# A nanobody against a PEP-CTERM sorting domain-containing protein

Our target is a bacterial PEP-CTERM sorting domain-containing protein.

Target sequence: MNIKTLSMTIAAGSLLATGAMADYTGMSYDATNNGDGTWTARIFANFSAASDELDAVYGDASNLLSISSTGGFYQNAFGGNTSAAINPALYVAFPSLVLDSWVTIGLEDQVGNNMLNIGIDWTAFEGGGDIATDNGTWFATPDDAQVLAGADMRVMIGQFTMFGLDSHVSGLINLQGKAGNFETFQVTGVAFDYALPAPGALALLGLAGVASRRRRK

Starting nanobody, numbered sequentially along the chain: QVQLVESGGGLVQAGGSLRLSCAASGNISDINSVGWYRQTPGSQRELVATIFRDNGNYAGNTNYVDSVKGRFTISGDNAKNTVYLQMSSLKPEDTAVYYCNLQERTDGGVPKNDYWGQGTQVTVSS

Computed backbone of the complex, before any changes:
Amino acid sequence: MNIKTLSMTIAAGSLLATGAMADYTGMSYDATNNGDGTWTARIFANFSAASDELDAVYGDASNLLSISSTGGFYQNAFGGNTSAAINPALYVAFPSLVLDSWVTIGLEDQVGNNMLNIGIDWTAFEGGGDIATDNGTWFATPDDAQVLAGADMRVMIGQFTMFGLDSHVSGLINLQGKAGNFETFQVTGVAFDYALPAPGALALLGLAGVASRRRRK
Amino acid sequence: QVQLVESGGGLVQAGGSLRLSCAASGNISDINSVGWYRQTPGSQRELVATIFRDNGNYAGNTNYVDSVKGRFTISGDNAKNTVYLQMSSLKPEDTAVYYCNLQERTDGGVPKNDYWGQGTQVTVSS
């Protein structure tokens, strides 16, 4: 799916200029036009090594957390606030469950999913509104697969389905993880503002790449 | 502020058992997680097992890497601020230095201080 493959390239640190450890490199998303007036974003934290970990997404008094949408979030009656509440055996009977909005660490359903959440009032989100906290976290205690960046070098932090193809999902979040050398890191004040790409967005990216090569000549 | 001391490592024959301890000193948050990690020379560190503590209680939230499931058990003693790794059916590939990590958290689960122990050697001979 061409629309599904739109990801932001990693925020550039020059890899040639540093001997620094591989770690967090920015945020990205995959977008899907659902064909029913809604669209879905899967949002990821990116890393430069498969062994890098994302352990927590959090907010505190100095570093608030919020995730919002101009169109609001779809919530399925059989879903939940986190991927740990998603029973994939229900997809056959309730196909719309695949569109539920939820937060996660790496996984998309309850299978093998050991994530926890503390301190978040989910009431607004359950009604299709914002996630917000000044003392709350969703996280996985480190284990084998769930927290690892893996072959794709990214860890999903949530799936969000929005009403209206012109809507945005926006966030201000804070991350904790571990680099492949087991050093703990935190990145605060991470902002994103994502929209469904316009038709032909991949073609525009291609044209921009061609123009850039001509300028360098 | 918090210091972690691993103990219980040593030399053991394949098929044998060892129990590692991670004793924490100092004031520890009521919400924390403890992980056991292992590393061999020339390799990346590997997660082994984790346990979550909520309100000073280690009940119910343990996780294991696939290669140790069914052979290793992580547990905690709330009164002693100590986490154990019971290792059974040991194999030569379990040979490594084992480290414990403790991640303190606020009452909202927000990460605070992160501590590592010095490591304890486990050697499994055939």
């Amino acid at each position: 799916m061409n629309i599904k493959t739109l990801s932001m390239t990693i925020a550039a640190g020059s890899l040639l200029a540093t001997g620094a450890m591989a770690d967090y490199t920015g945020m990205s998303y995959d977008a899907t036009n659902n064909g029913d007036g809604t669209w879905t974003a899967r949002i990821f934290a990116n890393f430069s090594a498969a062994s890098d970990e994302l352990d927590a997404v959090y907010g505190d008094a100095s570093n608030l957390l919020s995730i919002s949408s101009t169109g609001g979030f779809y919530q399925n009656a059989f879903g939940g606030n986190t991927s740990a509440a998603i029973n994939p055996a229900l997809y056959v009977a309730f196909p719309s469950l695949v569109l539920d909005s939820w937060v996660t660490i790496g996984l998309e359903d309850q299978v093998g999913n050991n994530m926890l959440n503390i301190g978040i009032d989910w009431t607004a989100f359950e009604g299709g509104g914002d996630i917000a906290t000044d003392n709350g976290t969703w996280f996985a205690t480190p284990d084998d697969a769930q927290v690892l960046a893996g072959a794709d070098m990214r860890v999903m932090i949530g799936q969000f389905t929005m009403f209206g193809l012109d809507s945005h999902v926006s966030g201000l979040i804070n991350l904790q993880g571990k680099a492949g050398n087991f050093e703990t890191f935190q990145v605060t004040g991470v902002a994103f503002d994502y929209a469904l790409p316009a038709p032909g967005a991949l073609a525009l990216l291609g044209l921009a790449g061609v123009a850039s090569r001509r300028r360098r000549k | 502020q918090v210091q972690l001391v691993e103990s219980g490592g040593g030399l053991v024959q394949a098929g044998g058992s060892l129990r590692l301890s991670c004793a924490a000193s100092g004031n520890i948050s009521d919400i924390n997680s403890v992980g056991w990690y292992r590393q061999t020379p020339g390799s990346q560190r590997e997660l082994v097992a984790t346990i979550f503590r909520d309100n000073g209680n280690y009940a119910g939230n343990t996780n294991y890497v696939d290669s140790v499931k069914g052979r290793f058990t992580i547990s905690g003693d709330n009164a002693k601020n100590t986490v154990y790794l019971q290792m059974s059916s040991l194999k030569p590939e379990d040979t490594a230095v084992y480290y414990c990590n403790l991640q303190e958290r606020t009452d909202g689960g927000v990460p605070k201080n992160d501590y590592w122990g010095q490591g304890t050697q486990v050697t499994v001979s055939s």

Every structure and outcome here comes from computer prediction, and none from a laboratory measurement.

## CDR1 and CDR3

Let's begin with Ser33 to Thr, in the binder's CDR1. The serine only grazes the target's Thr141. This variant is predicted to bind worse than the parent sequence. Threonine brushes the target's Phe139 instead, while the binder's Leu47 and Thr50 leave target Pro142, and its Gln103 loses a hydrogen bond to target Gln176. Perhaps even an extra methyl group shifts how the nanobody sits.

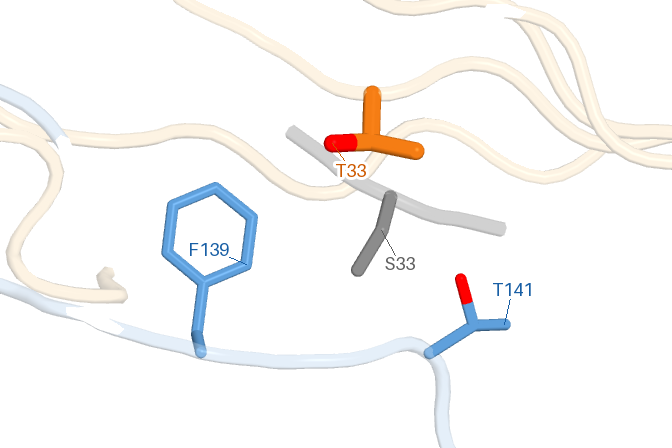
Binder Ser33 to Thr beside target Phe139 and Thr141, with the old side chain in gray, the new one in orange and target residues in blue. Here and below, any dashes link polar atoms that lie close in one sampled model; the text goes by what most predictions agree on, which may be fewer bonds.

In CDR3, we try Gly108 to Pro. The glycine's backbone hydrogen-bonds to the target's Thr137, including a bond from main chain to main chain. The substitution is predicted to destabilize the complex severely, and no reliable binding pose emerges. Proline has no amide hydrogen to donate and restricts the backbone, either of which could spoil that pairing.

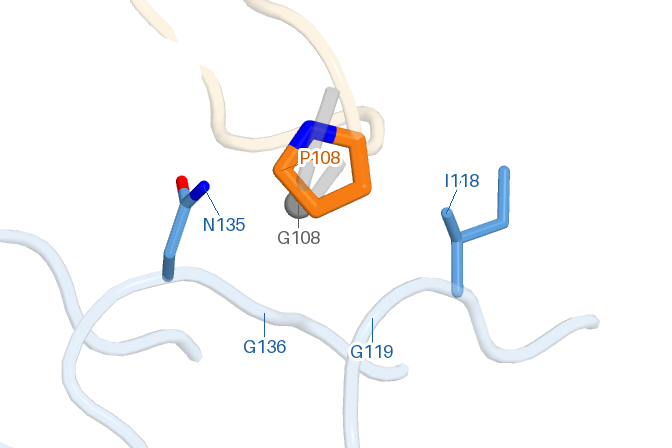
Binder Gly108 to Pro, with target Ile118, Gly119, Asn135 and Gly136.

Now take Ser33 to Phe, replacing the serine that skims the target's Thr141. This one comes out far behind in the prediction, with no trustworthy placement on the target. Together with the threonine result, it suggests there is little spare room here.

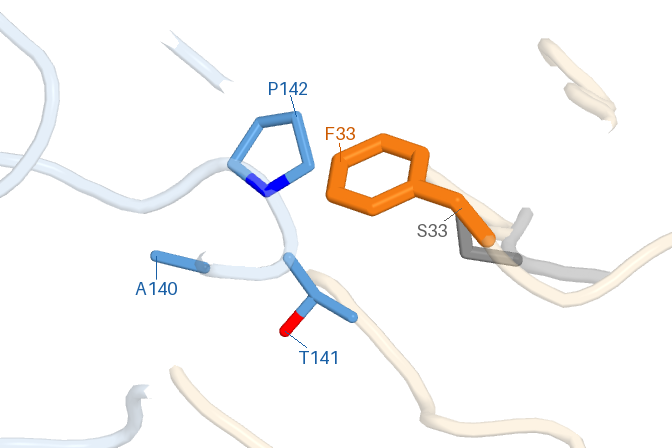
Binder Ser33 to Phe, overlaid on the parent's pose, with target Ala140, Thr141 and Pro142.

Next is Asp107 to Arg, in CDR3, where the aspartate hydrogen-bonds to the target's Asn135. The variant underperforms in silico. Arginine gives up that bond and makes only glancing contact with target Ile118, which the binder's Ile31 stops touching. A long, positive side chain is probably a poor stand-in for a short hydrogen-bond acceptor.

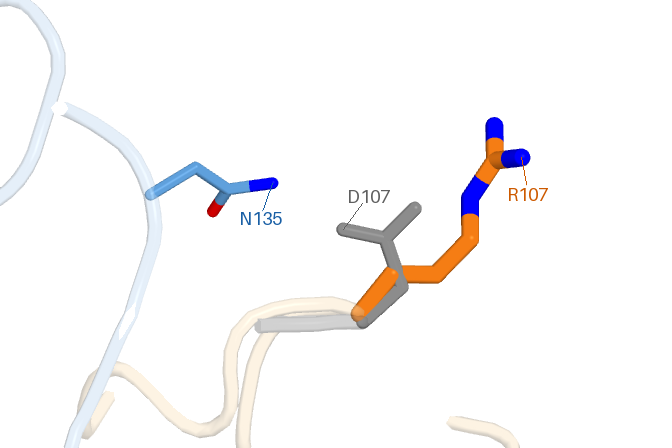
Binder Asp107 to Arg, with target Asn135.

What about Ile31 to Glu? This CDR1 isoleucine rests against the target's Ile118. The prediction comes out about even, so we keep the parent sequence. Glutamate finds no lasting partner, and contacts shuffle elsewhere, including a new salt bridge from binder Asp114 to target Lys178. Either the isoleucine contributes little, or the rearrangement makes up for its loss.

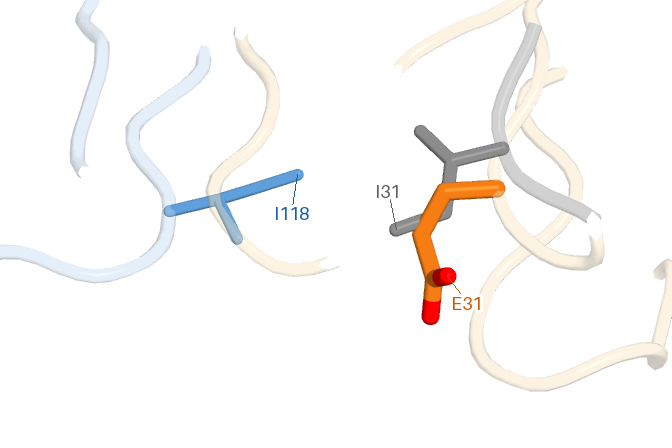
Binder Ile31 to Glu, with target Ile118.

## The middle of CDR3

Consider Val110 to His. The valine nestles among the target's Tyr58, Asp60, Asn135 and Gly136, and its backbone bonds to Thr137. The variant is predicted to bind worse. Histidine keeps the backbone bond and still meets Tyr58 and Asp60, but loses Asn135 and Gly136, and the binder also lets go of target Pro142. A flat, polar ring seems to fill this spot less well than compact, nonpolar valine.

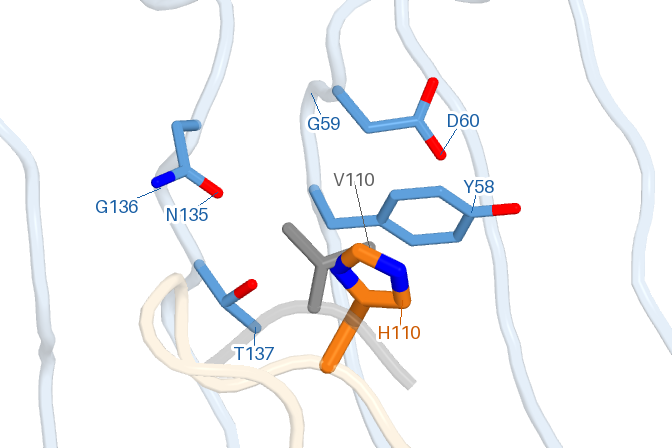
Binder Val110 to His, with target Tyr58, Gly59, Asp60, Asn135, Gly136 and Thr137.

With Asp107 to Ile, we again replace the side chain that bonds to the target's Asn135. This variant falls far behind in the prediction and has no dependable pose. Isoleucine's side chain cannot hydrogen-bond, and its branching may also disturb the shape of the loop.

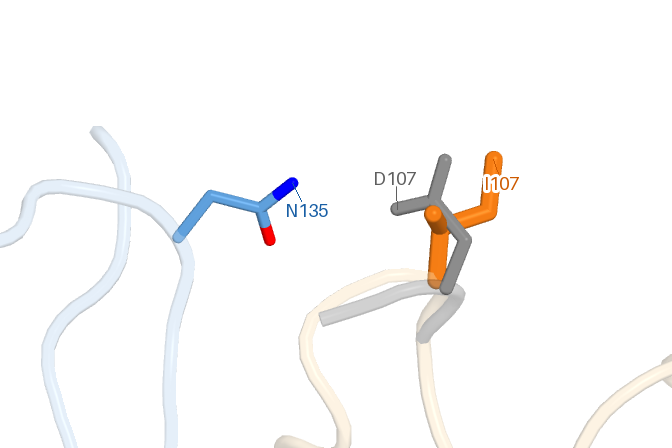
Binder Asp107 to Ile, with target Asn135.

Asp107 to Pro puts a rigid ring in place of that same partner of target Asn135. It is predicted to destabilize the complex, though less than isoleucine. Proline makes just a faint contact with target Ile118. No other contact is lost, which points to the missing hydrogen bond, or a change in the loop's flexibility, as the likely cost.

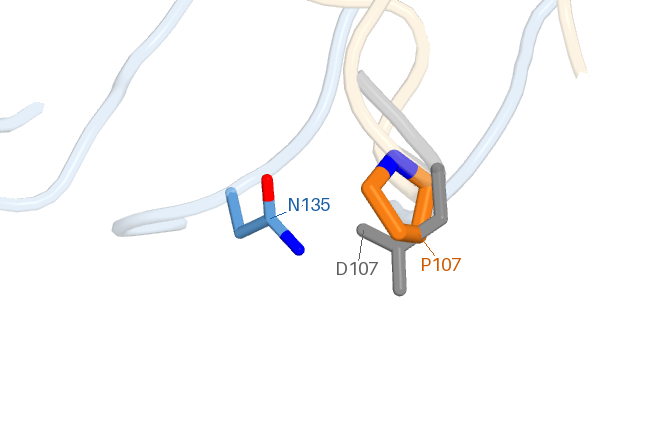
Binder Asp107 to Pro, with target Asn135.

Now Gly109 to Asp, at a residue whose backbone hydrogen-bonds to the target's Thr137. The variant underperforms badly in silico, and its position on the target is uncertain. The loop may need glycine's small size or backbone freedom here. Repulsion from the target's nearby Asp60 and Asp134 could add to the problem.

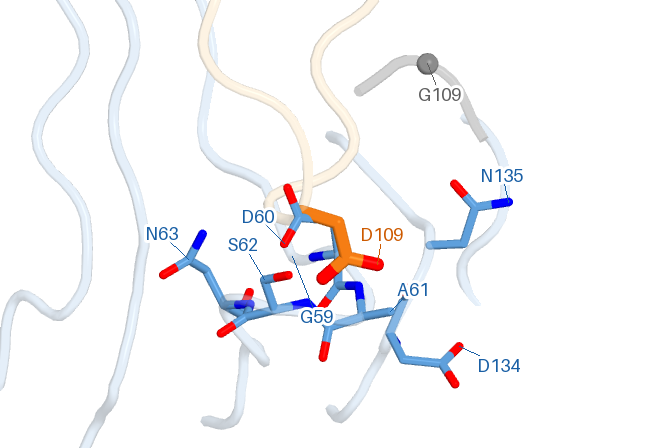
Binder Gly109 to Asp, overlaid on the parent's pose, with target Gly59, Asp60, Ala61, Ser62, Asn63, Asp134 and Asn135.

Gly109 to Leu places an uncharged side chain on the same backbone link to target Thr137. It is predicted to bind much worse, again without a convincing pose. So charge alone is unlikely to explain this position. Both results fit a loop that needs glycine to lie properly against the target.

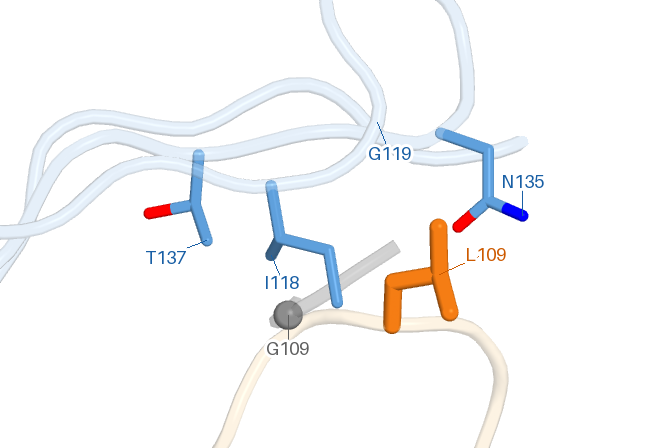
Binder Gly109 to Leu, with target Ile118, Gly119, Asn135 and Thr137.

Then comes Asp107 to His, exchanging the aspartate bonded to target Asn135 for a polar ring. It comes out far behind in the prediction, with no well-defined complex. Histidine can form hydrogen bonds, so polarity alone appears insufficient, and aspartate's size or charge may matter too. The contacts don't explain why histidine and isoleucine fare worse than arginine and proline.

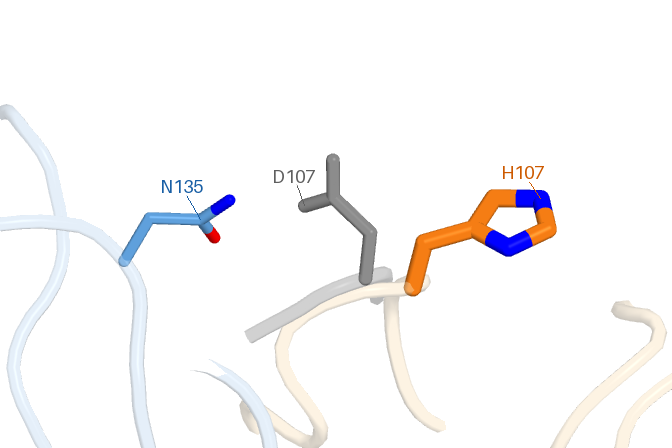
Binder Asp107 to His, with target Asn135.

## The flanks of CDR3 and neighboring CDR1

We turn to Arg105 to Met, in CDR3. The arginine lies against the target's Phe139. Predicted binding is essentially unchanged, and the parent sequence stays. Methionine covers the same ring, while other contacts are traded: binder Pro111 gains target Ala56, for example, and binder Ile31 loses target Ile118. A long side chain against Phe139 seems to matter more than a positive charge.

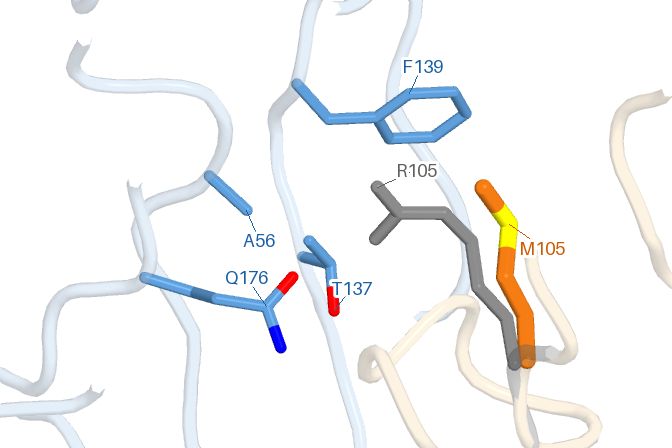
Binder Arg105 to Met, with target Ala56, Thr137, Phe139 and Gln176.

On the other flank of CDR3 is Asp114 to Glu. The aspartate touches and hydrogen-bonds to the target's Thr184. This substitution is predicted to stabilize the complex, and the variant becomes our parent sequence. Glutamate keeps the hydrogen bond and adds a salt bridge to target Lys178. Elsewhere, binder Asn63 gains a bond to target Asp144, while binder Ile31 leaves target Ile118, and binder Leu47 and Thr50 leave target Pro142. The extra methylene plausibly lets the carboxylate reach the lysine and threonine together more comfortably.

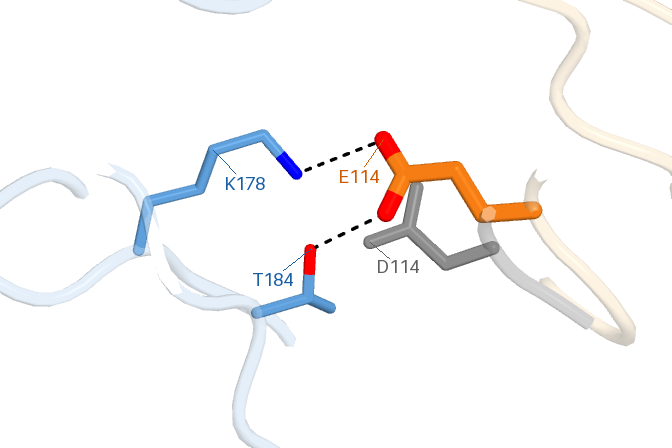
Binder Asp114 to Glu, with target Lys178 and Thr184.

With Glu114 in place, we revisit Ser33 to Thr. In this parent sequence, the serine lightly touches the target's Phe139. The variant is predicted to bind far worse, and cannot be placed with confidence. Threonine is thus unfavorable in both backgrounds, which suggests that a residue with little contact can still be tightly limited in size.

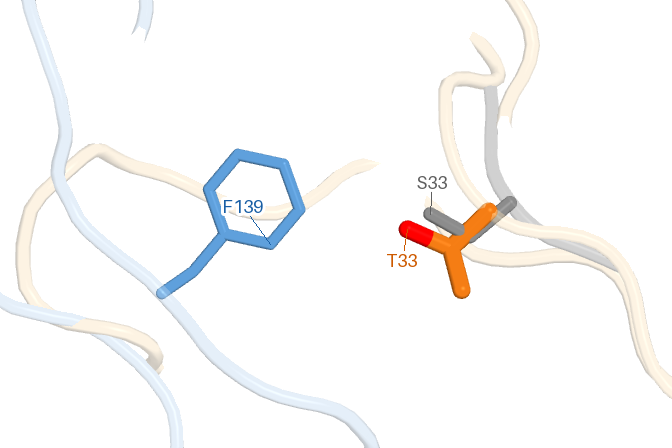
Binder Ser33 to Thr in the Glu114 background, overlaid on the parent's pose, with target Phe139.

Next, Pro111 to Phe, where the CDR3 proline sits against the target's Tyr58 and Gln176. The two sequences finish roughly level in silico, so proline stays. Phenylalanine keeps Gln176 but trades Tyr58 for Thr184. The binder's Tyr37 gains a hydrogen bond to target Asp143, while its Gln103 and Thr106 lose theirs to target Gln176 and Asn135. Gains and losses appear to cancel.

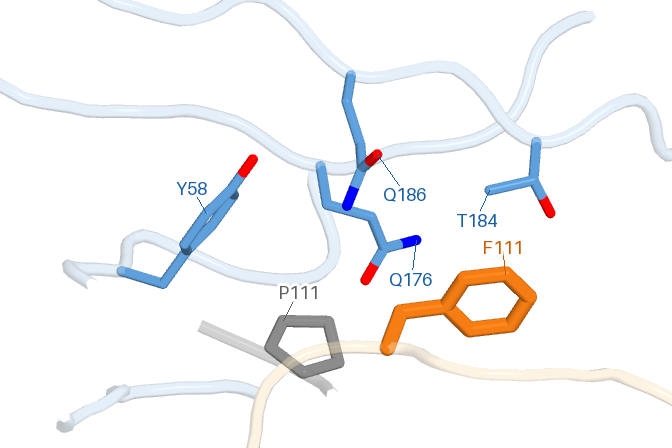
Binder Pro111 to Phe, with target Tyr58, Gln176, Thr184 and Gln186.

## CDR3 beside the target's Asn135 and Thr137

Now consider Gly108 to Thr. In the current parent sequence, this glycine's backbone hydrogen-bonds to the target's Asn135 and Thr137. The variant outperforms its parent in silico, and we carry it forward. Threonine retains a backbone bond to Thr137, hydrogen-bonds to Asn135, and fits against target Ile118, Gly119 and Asn135. Farther away, binder Tyr37 gains bonds to target Asp143 and Lys178, and binder Ser33 meets target Pro142, although a few other contacts lapse. Threonine probably suits this partly greasy, partly polar patch because it offers both a methyl and a hydroxyl. Unlike proline, it also keeps the backbone amide hydrogen.

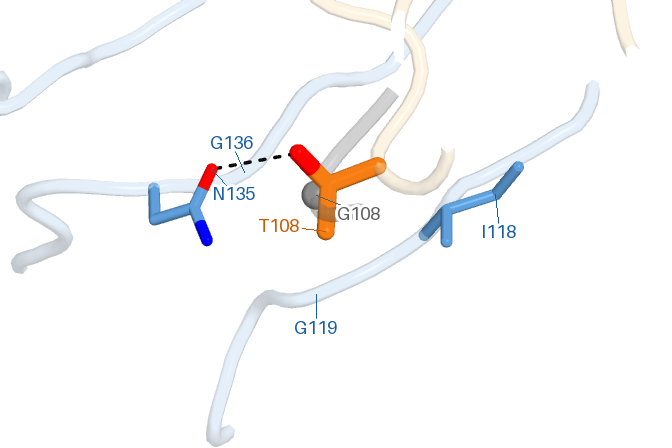
Binder Gly108 to Thr, with target Ile118, Gly119, Asn135 and Gly136.

## What this target wants from a binder

The best design overall combines Asp114 to Glu with Gly108 to Thr. It comes out far ahead of the starting nanobody in the prediction, with a confidently modelled interface.

Final sequence: QVQLVESGGGLVQAGGSLRLSCAASGNISDINSVGWYRQTPGSQRELVATIFRDNGNYAGNTNYVDSVKGRFTISGDNAKNTVYLQMSSLKPEDTAVYYCNLQERTDTGVPKNEYWGQGTQVTVSS

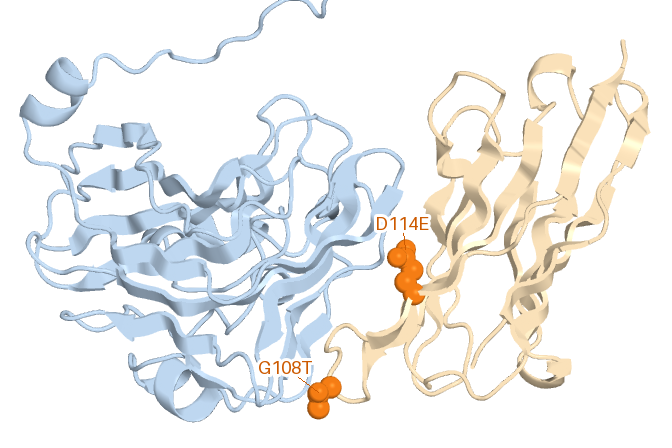
The whole final complex, with the target in pale blue, the binder in pale orange and the side chains that differ from the start as orange spheres.

The predictions favor a CDR3 whose residues 108 to 110 make backbone hydrogen bonds to the target's Thr137. That means a small, polar threonine at binder position 108, reaching target Ile118 and Asn135, then glycine at 109, and compact valine at 110 against target Tyr58. Aspartate is preferred at 107 over every replacement tried, though it has no steady target contact in the final model.

At binder position 114, the predictions favor glutamate, bonded to target Thr184. Its salt bridge to Lys178 is absent from the final model, so treat that explanation cautiously. The binder's Phe52 lies against target Leu116, Phe139 and Thr141, and its Tyr37, Leu47 and Thr50 gather around target Asp143, but none of these was varied.

There is some latitude in the binder: position 105 accepts arginine or methionine against target Phe139, 111 accepts proline or phenylalanine, and 31 tolerates glutamate. What the predictions disfavor is enlarging Ser33, replacing Asp107 or Gly109, and putting proline at 108 or histidine at 110.